The target is an acylphosphatase from Methanolobus: MQDVNTNAEAHASATILVSGRVQGVYFRKFTVDNATELGLTGFAKNLPDGRVEVVAEGKRADIEKLLGLLGEGPSHAAVKDLDVNWSSYSGKFTDFRIHR

The starting design is an 80-residue minibinder: SAEEYFLRAVEEAAERAKEILSDPKNAGASDEKIEMMFGNILEDFAEELSVKEFERHVRKNADLLDRITEELREIVRRLQ

The site centres on a target loop, Gln23 to Tyr26, and the helix that follows it, with Asn46, Arg100 and a loop from Pro74 to His76 nearby. The binder faces it with helices 2 and 3 and the loop between them. All structures and outcomes here are computed by prediction, and none is measured. Edits always refer to the binder, and each trial is compared with the baseline, the best design so far.

Problem. In trial 1, what do p.Gly39Ser, p.Glu43Tyr and p.Phe54Met do to the starting design?

Solution. The predicted effect is strongly negative, and the binder can no longer be placed reliably. In the baseline, Glu43 on helix 2 hydrogen-bonds to the backbone of target Val25 and Tyr26 and forms a salt bridge with target Arg28. Tyrosine lacks the carboxylate for this job, though the other edits may also contribute.

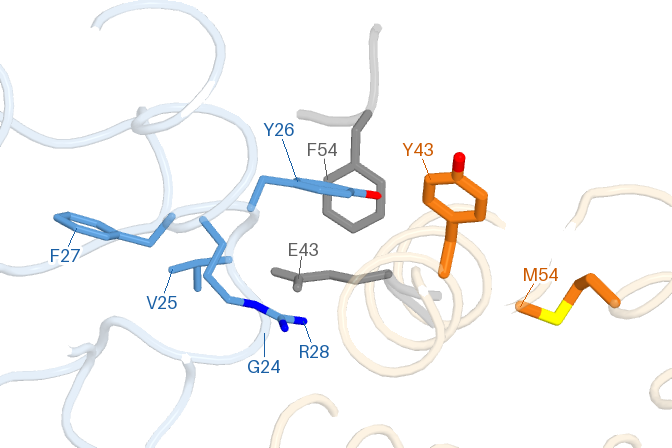
Binder edits p.Glu43Tyr and p.Phe54Met beside target Gly24 to Arg28, with old side chains gray, new ones orange and target residues blue. Throughout, dashed lines are the polar contacts of just the one model drawn; a bond that most other predictions lack is treated as absent in the text.

Problem. How do p.Gly39Thr and p.Val51Trp fare in trial 2?

Solution. The variant is predicted to bind worse, and its position is uncertain. Binder Gly39 grazes target Gly24, while Val51 on helix 3 nestles against target Tyr26, Lys29 and Phe30. Both replacements are larger, so either might crowd the interface.

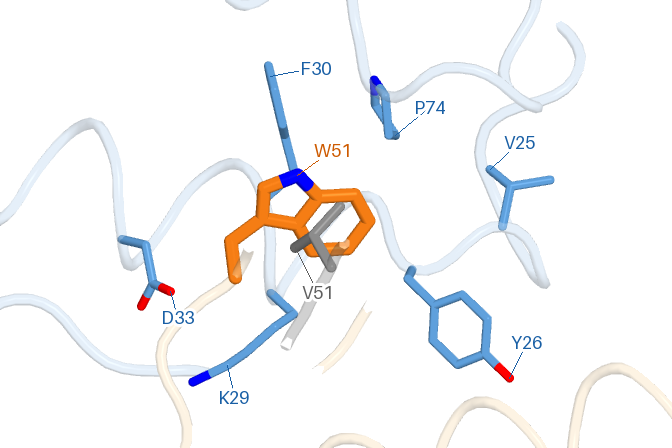
Binder edit p.Val51Trp among target Tyr26, Lys29, Phe30 and Asp33.

Problem. What follows from p.Glu47Arg, p.Leu49Lys and p.Phe54Asn in trial 3?

Solution. Predicted binding is far worse, with no dependable placement. Binder Glu47 pairs with target Arg100 in the baseline, and arginine reverses its charge. Loop residue Leu49 also turns positive, and binder Phe54 gives up the ring that rests on target Tyr26. Any of these could be costly.

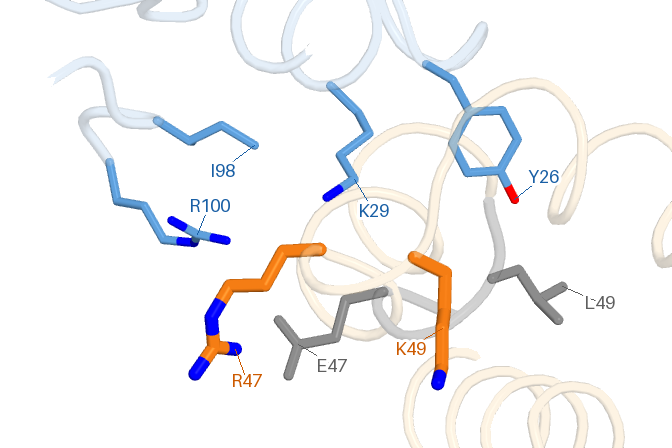
Binder edits p.Glu47Arg and p.Leu49Lys near target Tyr26, Lys29 and Arg100.

Problem. Trial 4 makes p.Glu43Asp and p.Phe54Leu. What is the result?

Solution. The predicted effect is negative, and the complex has no trustworthy arrangement. Aspartate keeps the charge but may be too short to reach both the target backbone and Arg28. Leucine stays hydrophobic but offers target Tyr26 no aromatic face. Reach and shape may therefore matter as well as chemical class.

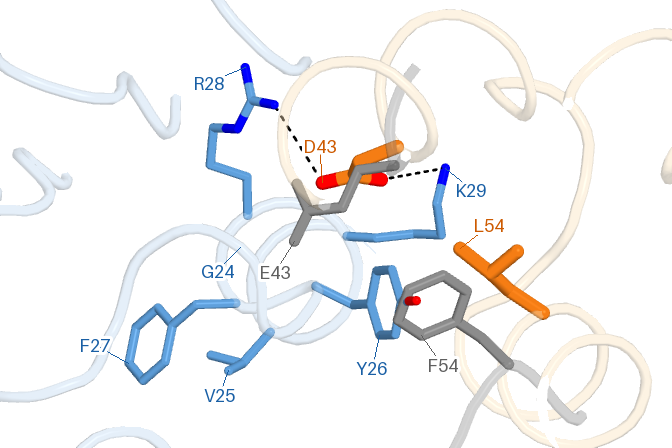
Binder edits p.Glu43Asp and p.Phe54Leu beside target Gly24 to Lys29.

Problem. How does the design respond to p.Glu47Ala and p.Ser50Gly in trial 5?

Solution. It is predicted to bind worse. Binder Ala47 only brushes target Arg100, so that salt bridge is gone. Binder Gly50, like the serine before it, makes only glancing contacts. The lost charge pair or a floppier loop could be responsible.

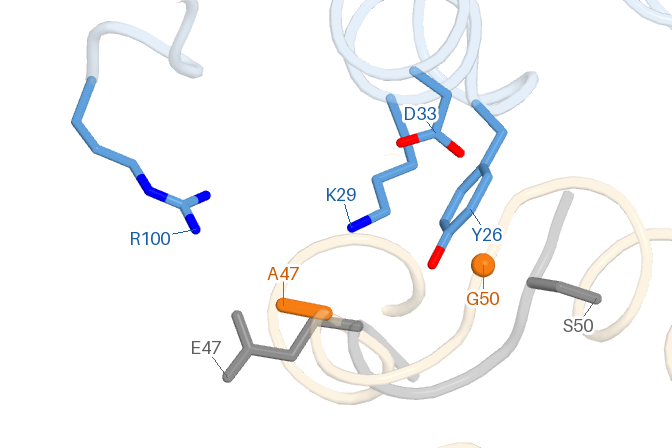
Binder edits p.Glu47Ala and p.Ser50Gly with target Tyr26, Lys29, Asp33 and Arg100.

Problem. What do p.His57Gly and p.Ala62Lys bring in trial 6?

Solution. The predicted effect is positive, and both edits join the baseline. Neither helix 3 position touches the target consistently, before or after. Binder Glu55, however, gains a hydrogen bond from its backbone to target His76. The helix may settle differently against that loop, but neither edit can be credited alone.

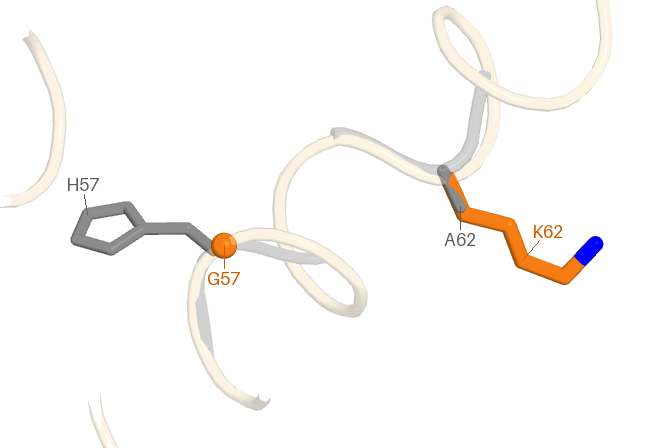
Binder edits p.His57Gly and p.Ala62Lys, with no target residue close enough to draw.

Problem. Where do p.Gly39Gln, p.Asn40Thr and p.Val58Tyr take the design in trial 7?

Solution. Binding is predicted to be much worse. Binder Asn40 on helix 2 hydrogen-bonds to target Gln23, Asn46 and the Gly24 backbone, whereas the shorter threonine merely grazes them. Binder Tyr58 loses valine's contact with target His76. Binder Glu55 also loses its bond to His76, and binder Glu35 its salt bridge with target Arg21. New contacts, from binder Gln39 to target Gly24 and binder Asp44 to target Arg28, apparently cannot compensate.

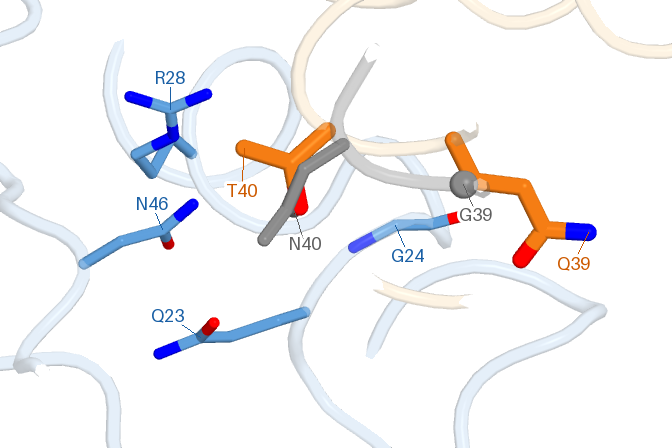
Binder edits p.Asn40Thr and p.Gly39Gln with target Gln23, Gly24, Arg28 and Asn46.

Problem. Trial 8 combines p.Met36Ser, p.Gly39Ala and p.Leu49Met. What happens?

Solution. The predicted effect is sharply negative, leaving the binding arrangement unresolved. Binder Met36 on helix 2 lies against target Gln23, which serine may not reach, and Ala39 adds a methyl group near target Gly24. Binder Leu49 bonds to target Tyr26 through its backbone, so the role of its side chain is unclear.

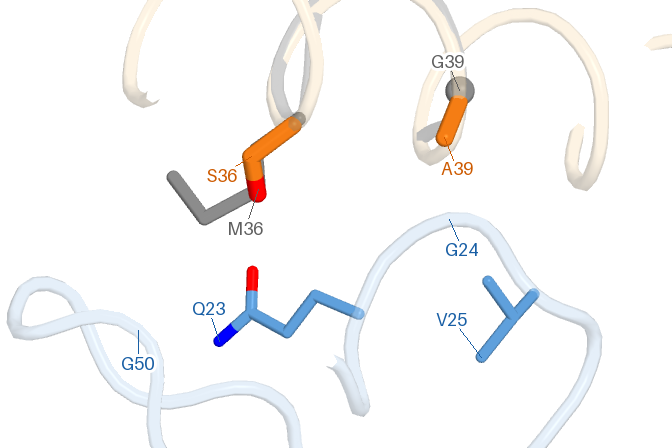
Binder edits p.Met36Ser and p.Gly39Ala, overlaid on the earlier design's pose, near target Gln23, Gly24 and Val25.

Problem. What is the effect of p.Glu47Arg with p.Glu55Leu in trial 9?

Solution. The variant is predicted to bind far worse. Binder Arg47 has no salt bridge with target Arg100. On helix 3, Glu55 hydrogen-bonds to both the side chain and backbone of target Ser75, but leucine cannot, and simply leans on target Pro74. Polar contacts thus disappear in two separate places.

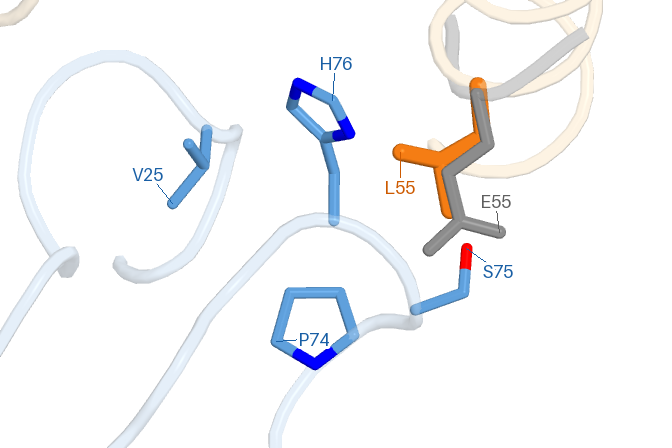
Binder edit p.Glu55Leu beside target Pro74, Ser75 and His76.

Problem. How do p.Asn40Gln and p.Glu43Leu perform in trial 10?

Solution. The predicted effect is very negative, and no convincing complex emerges. Glutamine keeps the amide of binder Asn40, but its extra length may misalign the bonds to target Gln23, Gly24 and Asn46. Leucine at binder position 43 can neither accept hydrogen bonds from the target backbone nor pair with Arg28.

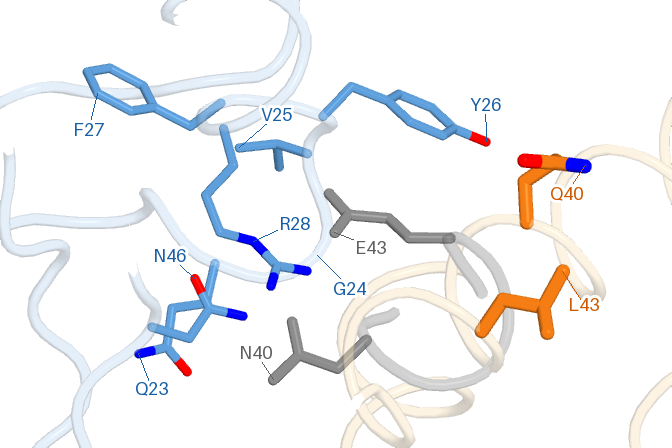
Binder edits p.Glu43Leu and p.Asn40Gln with target Gln23 to Arg28 and Asn46.

Problem. What comes of p.Asn40Asp and p.Ala46Gly in trial 11?

Solution. Predicted binding falls steeply, and the binder's location becomes doubtful. Aspartate matches asparagine in size but lacks its hydrogen-bond donor, which the target's Gln23 region may need. Glycine could also loosen the end of helix 2, where the backbone of binder Ala46 bonds to target Tyr26.

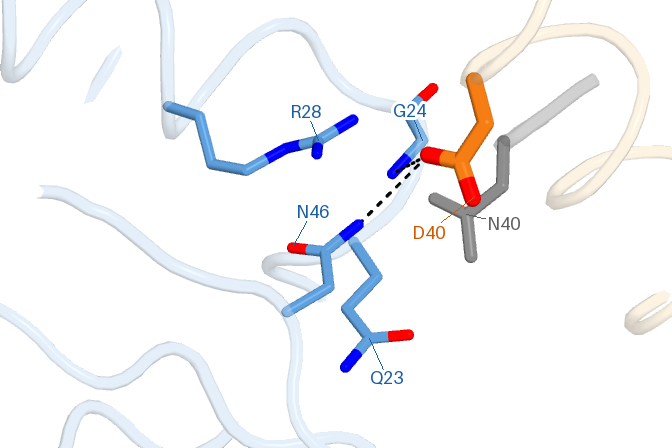
Binder edit p.Asn40Asp facing target Gln23, Gly24, Arg28 and Asn46.

Problem. Trial 12 introduces p.Leu49Ile and p.Glu55Tyr. How does it compare with the baseline?

Solution. It is predicted to bind much worse. Binder Tyr55 bonds to the backbone of target Val25 and lies against Tyr26 and Pro74, but abandons Ser75 and His76. Binder Ile49 loses the backbone bond to target Tyr26, and binder Val58 leaves target His76. Although binder Asp44 gains a salt bridge with target Arg28, the new contacts seem a poor exchange.

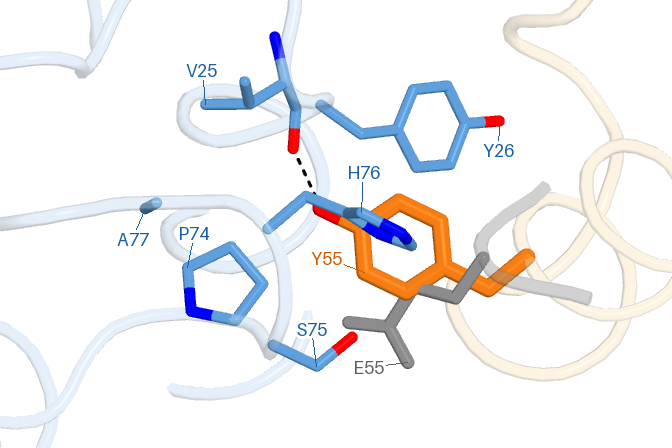
Binder edit p.Glu55Tyr with target Val25, Tyr26 and Pro74 to Ala77.

Problem. What do p.Glu43Phe and p.Glu55Pro do in trial 13?

Solution. Their predicted effect is heavily negative, with no credible docking. Both carboxylates that hydrogen-bond to the target loops, at Val25 and Tyr26 and at Ser75, give way to nonpolar groups. Proline may also distort helix 3.

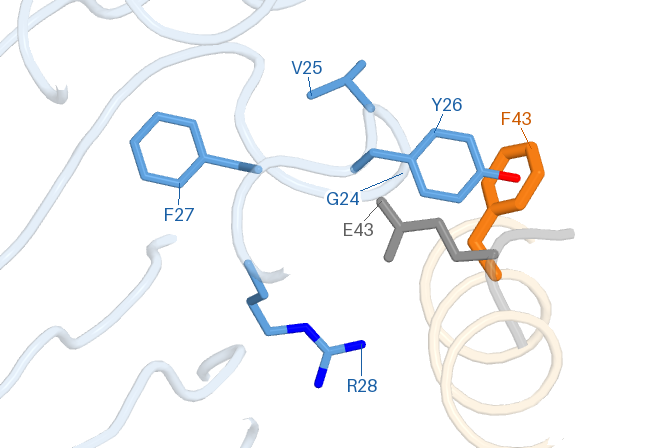
Binder edit p.Glu43Phe beside target Gly24 to Arg28.

Problem. How do p.Glu12Lys, p.Lys18Arg and p.Glu48Pro fare in trial 14?

Solution. The design is predicted to bind better, and all three edits are carried forward. Binder positions 12 and 18, on helix 1, have no stable target contact either way, and loop residue 48 loses only a faint touch on target Tyr26. Proline might stiffen the loop, but the contacts do not explain the gain. In this new baseline, binder Glu47 bonds through its backbone to target Tyr26 in place of its salt bridge with Arg100.

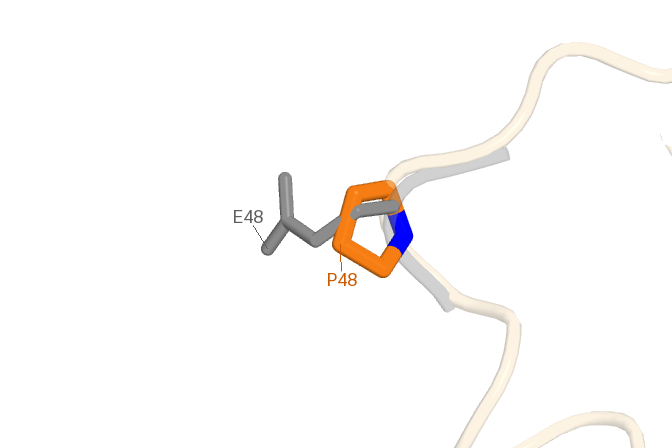
Binder edit p.Glu48Pro, with no target residue near enough to show.

Problem. What follows from p.Ala46Val and p.Ser50Arg in trial 15?

Solution. The predicted effect is strongly negative. Binder Val46 keeps the backbone bond to target Tyr26 and adds packing against it, while binder Arg50 grazes that residue just as serine does. These contacts leave the loss unexplained.

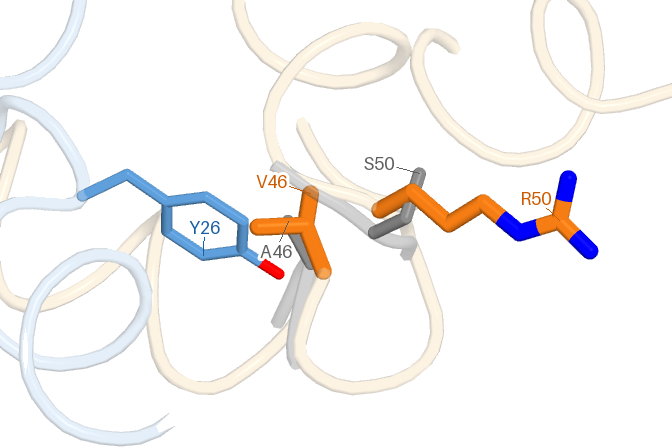
Binder edits p.Ala46Val and p.Ser50Arg around target Tyr26.

Problem. Trial 16 pairs p.Glu47Thr with p.Phe54Lys. What is the outcome?

Solution. Binding is predicted to be far worse, and the placement is unreliable. Both binder positions engage target Tyr26 in the baseline. Threonine, which favors helices less, may disturb the backbone bond from position 47, while lysine puts a flexible, charged chain where an aromatic ring sits.

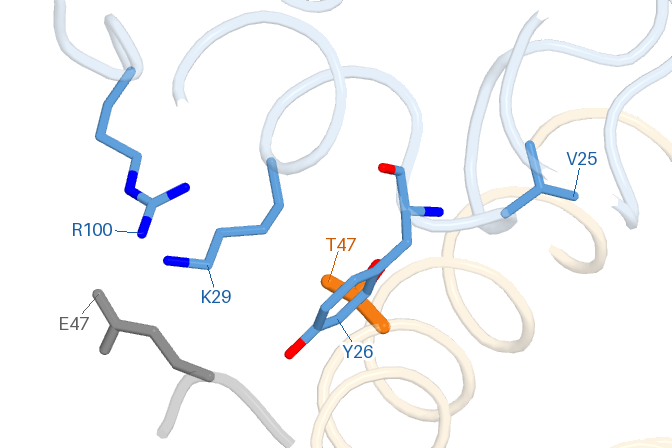
Binder edit p.Glu47Thr, overlaid on the earlier design's pose, with target Tyr26, Lys29 and Arg100.

Problem. How does the design respond to p.Asp44Glu, p.Val51Thr and p.Glu55Tyr in trial 17?

Solution. It is predicted to bind a great deal worse. Binder Glu44 loses aspartate's salt bridge with target Arg100. Binder Thr51 gains a hydrogen bond to target Asp33 but no longer rests on Lys29 and Phe30. Binder Tyr55 again trades target Ser75 for the Val25 backbone. The unedited binder Glu43 loses its bonds to the backbone of target Val25 and Tyr26, which suggests that the disturbance spreads.

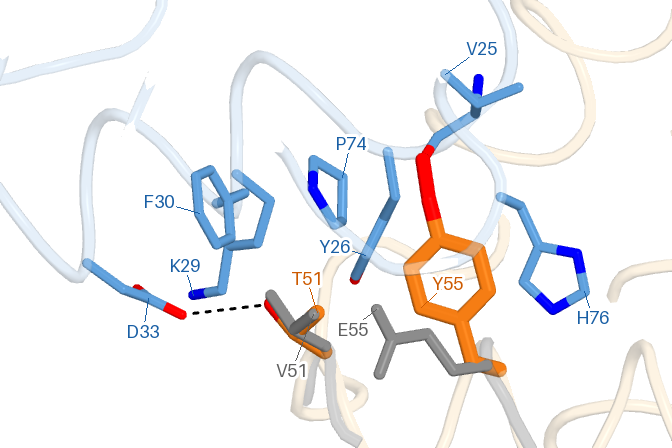
Binder edits p.Glu55Tyr and p.Val51Thr with target Val25, Tyr26, Lys29, Phe30, Asp33 and Pro74.

Problem. What do p.Asn40Gln, p.Phe54Met and p.Glu55Gln yield in trial 18?

Solution. The predicted effect is large and negative, and the binder finds no settled position. The edits lengthen the amide facing target Gln23, remove the ring against target Tyr26 and neutralize the partner of target Ser75. Each is chemically modest, but their separate costs cannot be told apart.

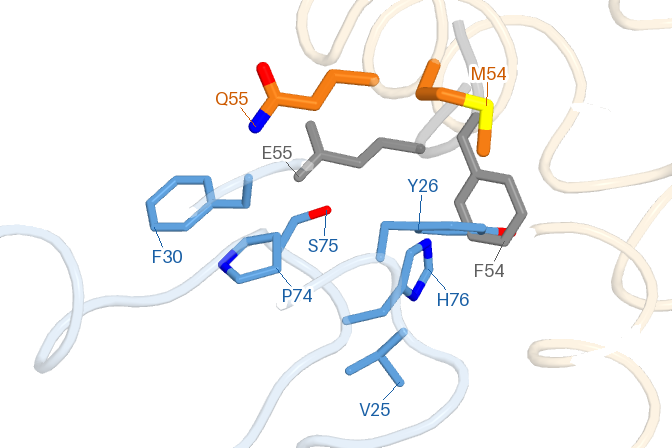
Binder edits p.Glu55Gln and p.Phe54Met near target Tyr26, Phe30 and Pro74 to His76.

The best design overall comes from trial 14 and carries p.Glu12Lys, p.Lys18Arg, p.Glu48Pro, p.His57Gly and p.Ala62Lys. It is predicted to bind far better than the start, with a confidently modelled interface.

Its sequence is: SAEEYFLRAVEKAAERAREILSDPKNAGASDEKIEMMFGNILEDFAEPLSVKEFERGVRKNKDLLDRITEELREIVRRLQ

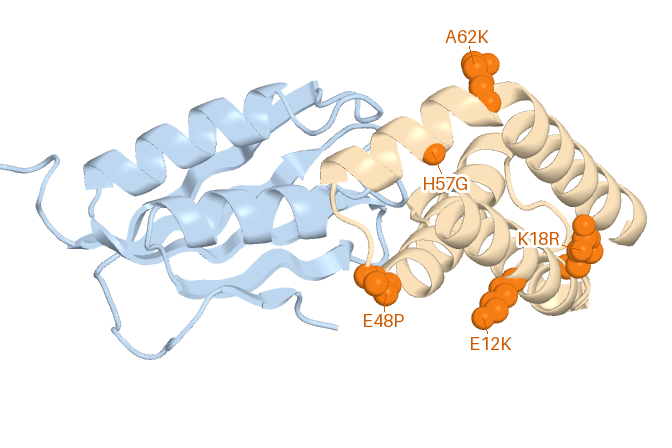
The whole final complex, with the target pale blue, the binder pale orange and side chains that differ from the start as orange spheres.

What, then, does this target want? Since every trial combines edits, the preferences at single positions are inferences. The predictions favor polar side chains of the right reach on the target loops: binder Asn40 for target Gln23, Gly24 and Asn46, binder Glu43 for the target backbone from Gly24 to Tyr26 and for Arg28, and binder Glu55 for target Ser75. Binder Asp44 supplies an acidic partner for target Arg100.

They also favor enclosing target Tyr26 with an aromatic Phe54, a compact hydrophobic Val51 and backbone bonds from binder positions 46, 47 and 49. At the edges, binder Met36 and Val58 give nonpolar cover to target Gln23 and His76.

The predictions argue against added bulk at binder positions 39, 46 and 51, positive charge at 47, and even close substitutes for Asn40, Glu43, Phe54 or Glu55. They favor keeping these contacts intact and editing positions that have little or no contact with the target, although even there a gain is not assured.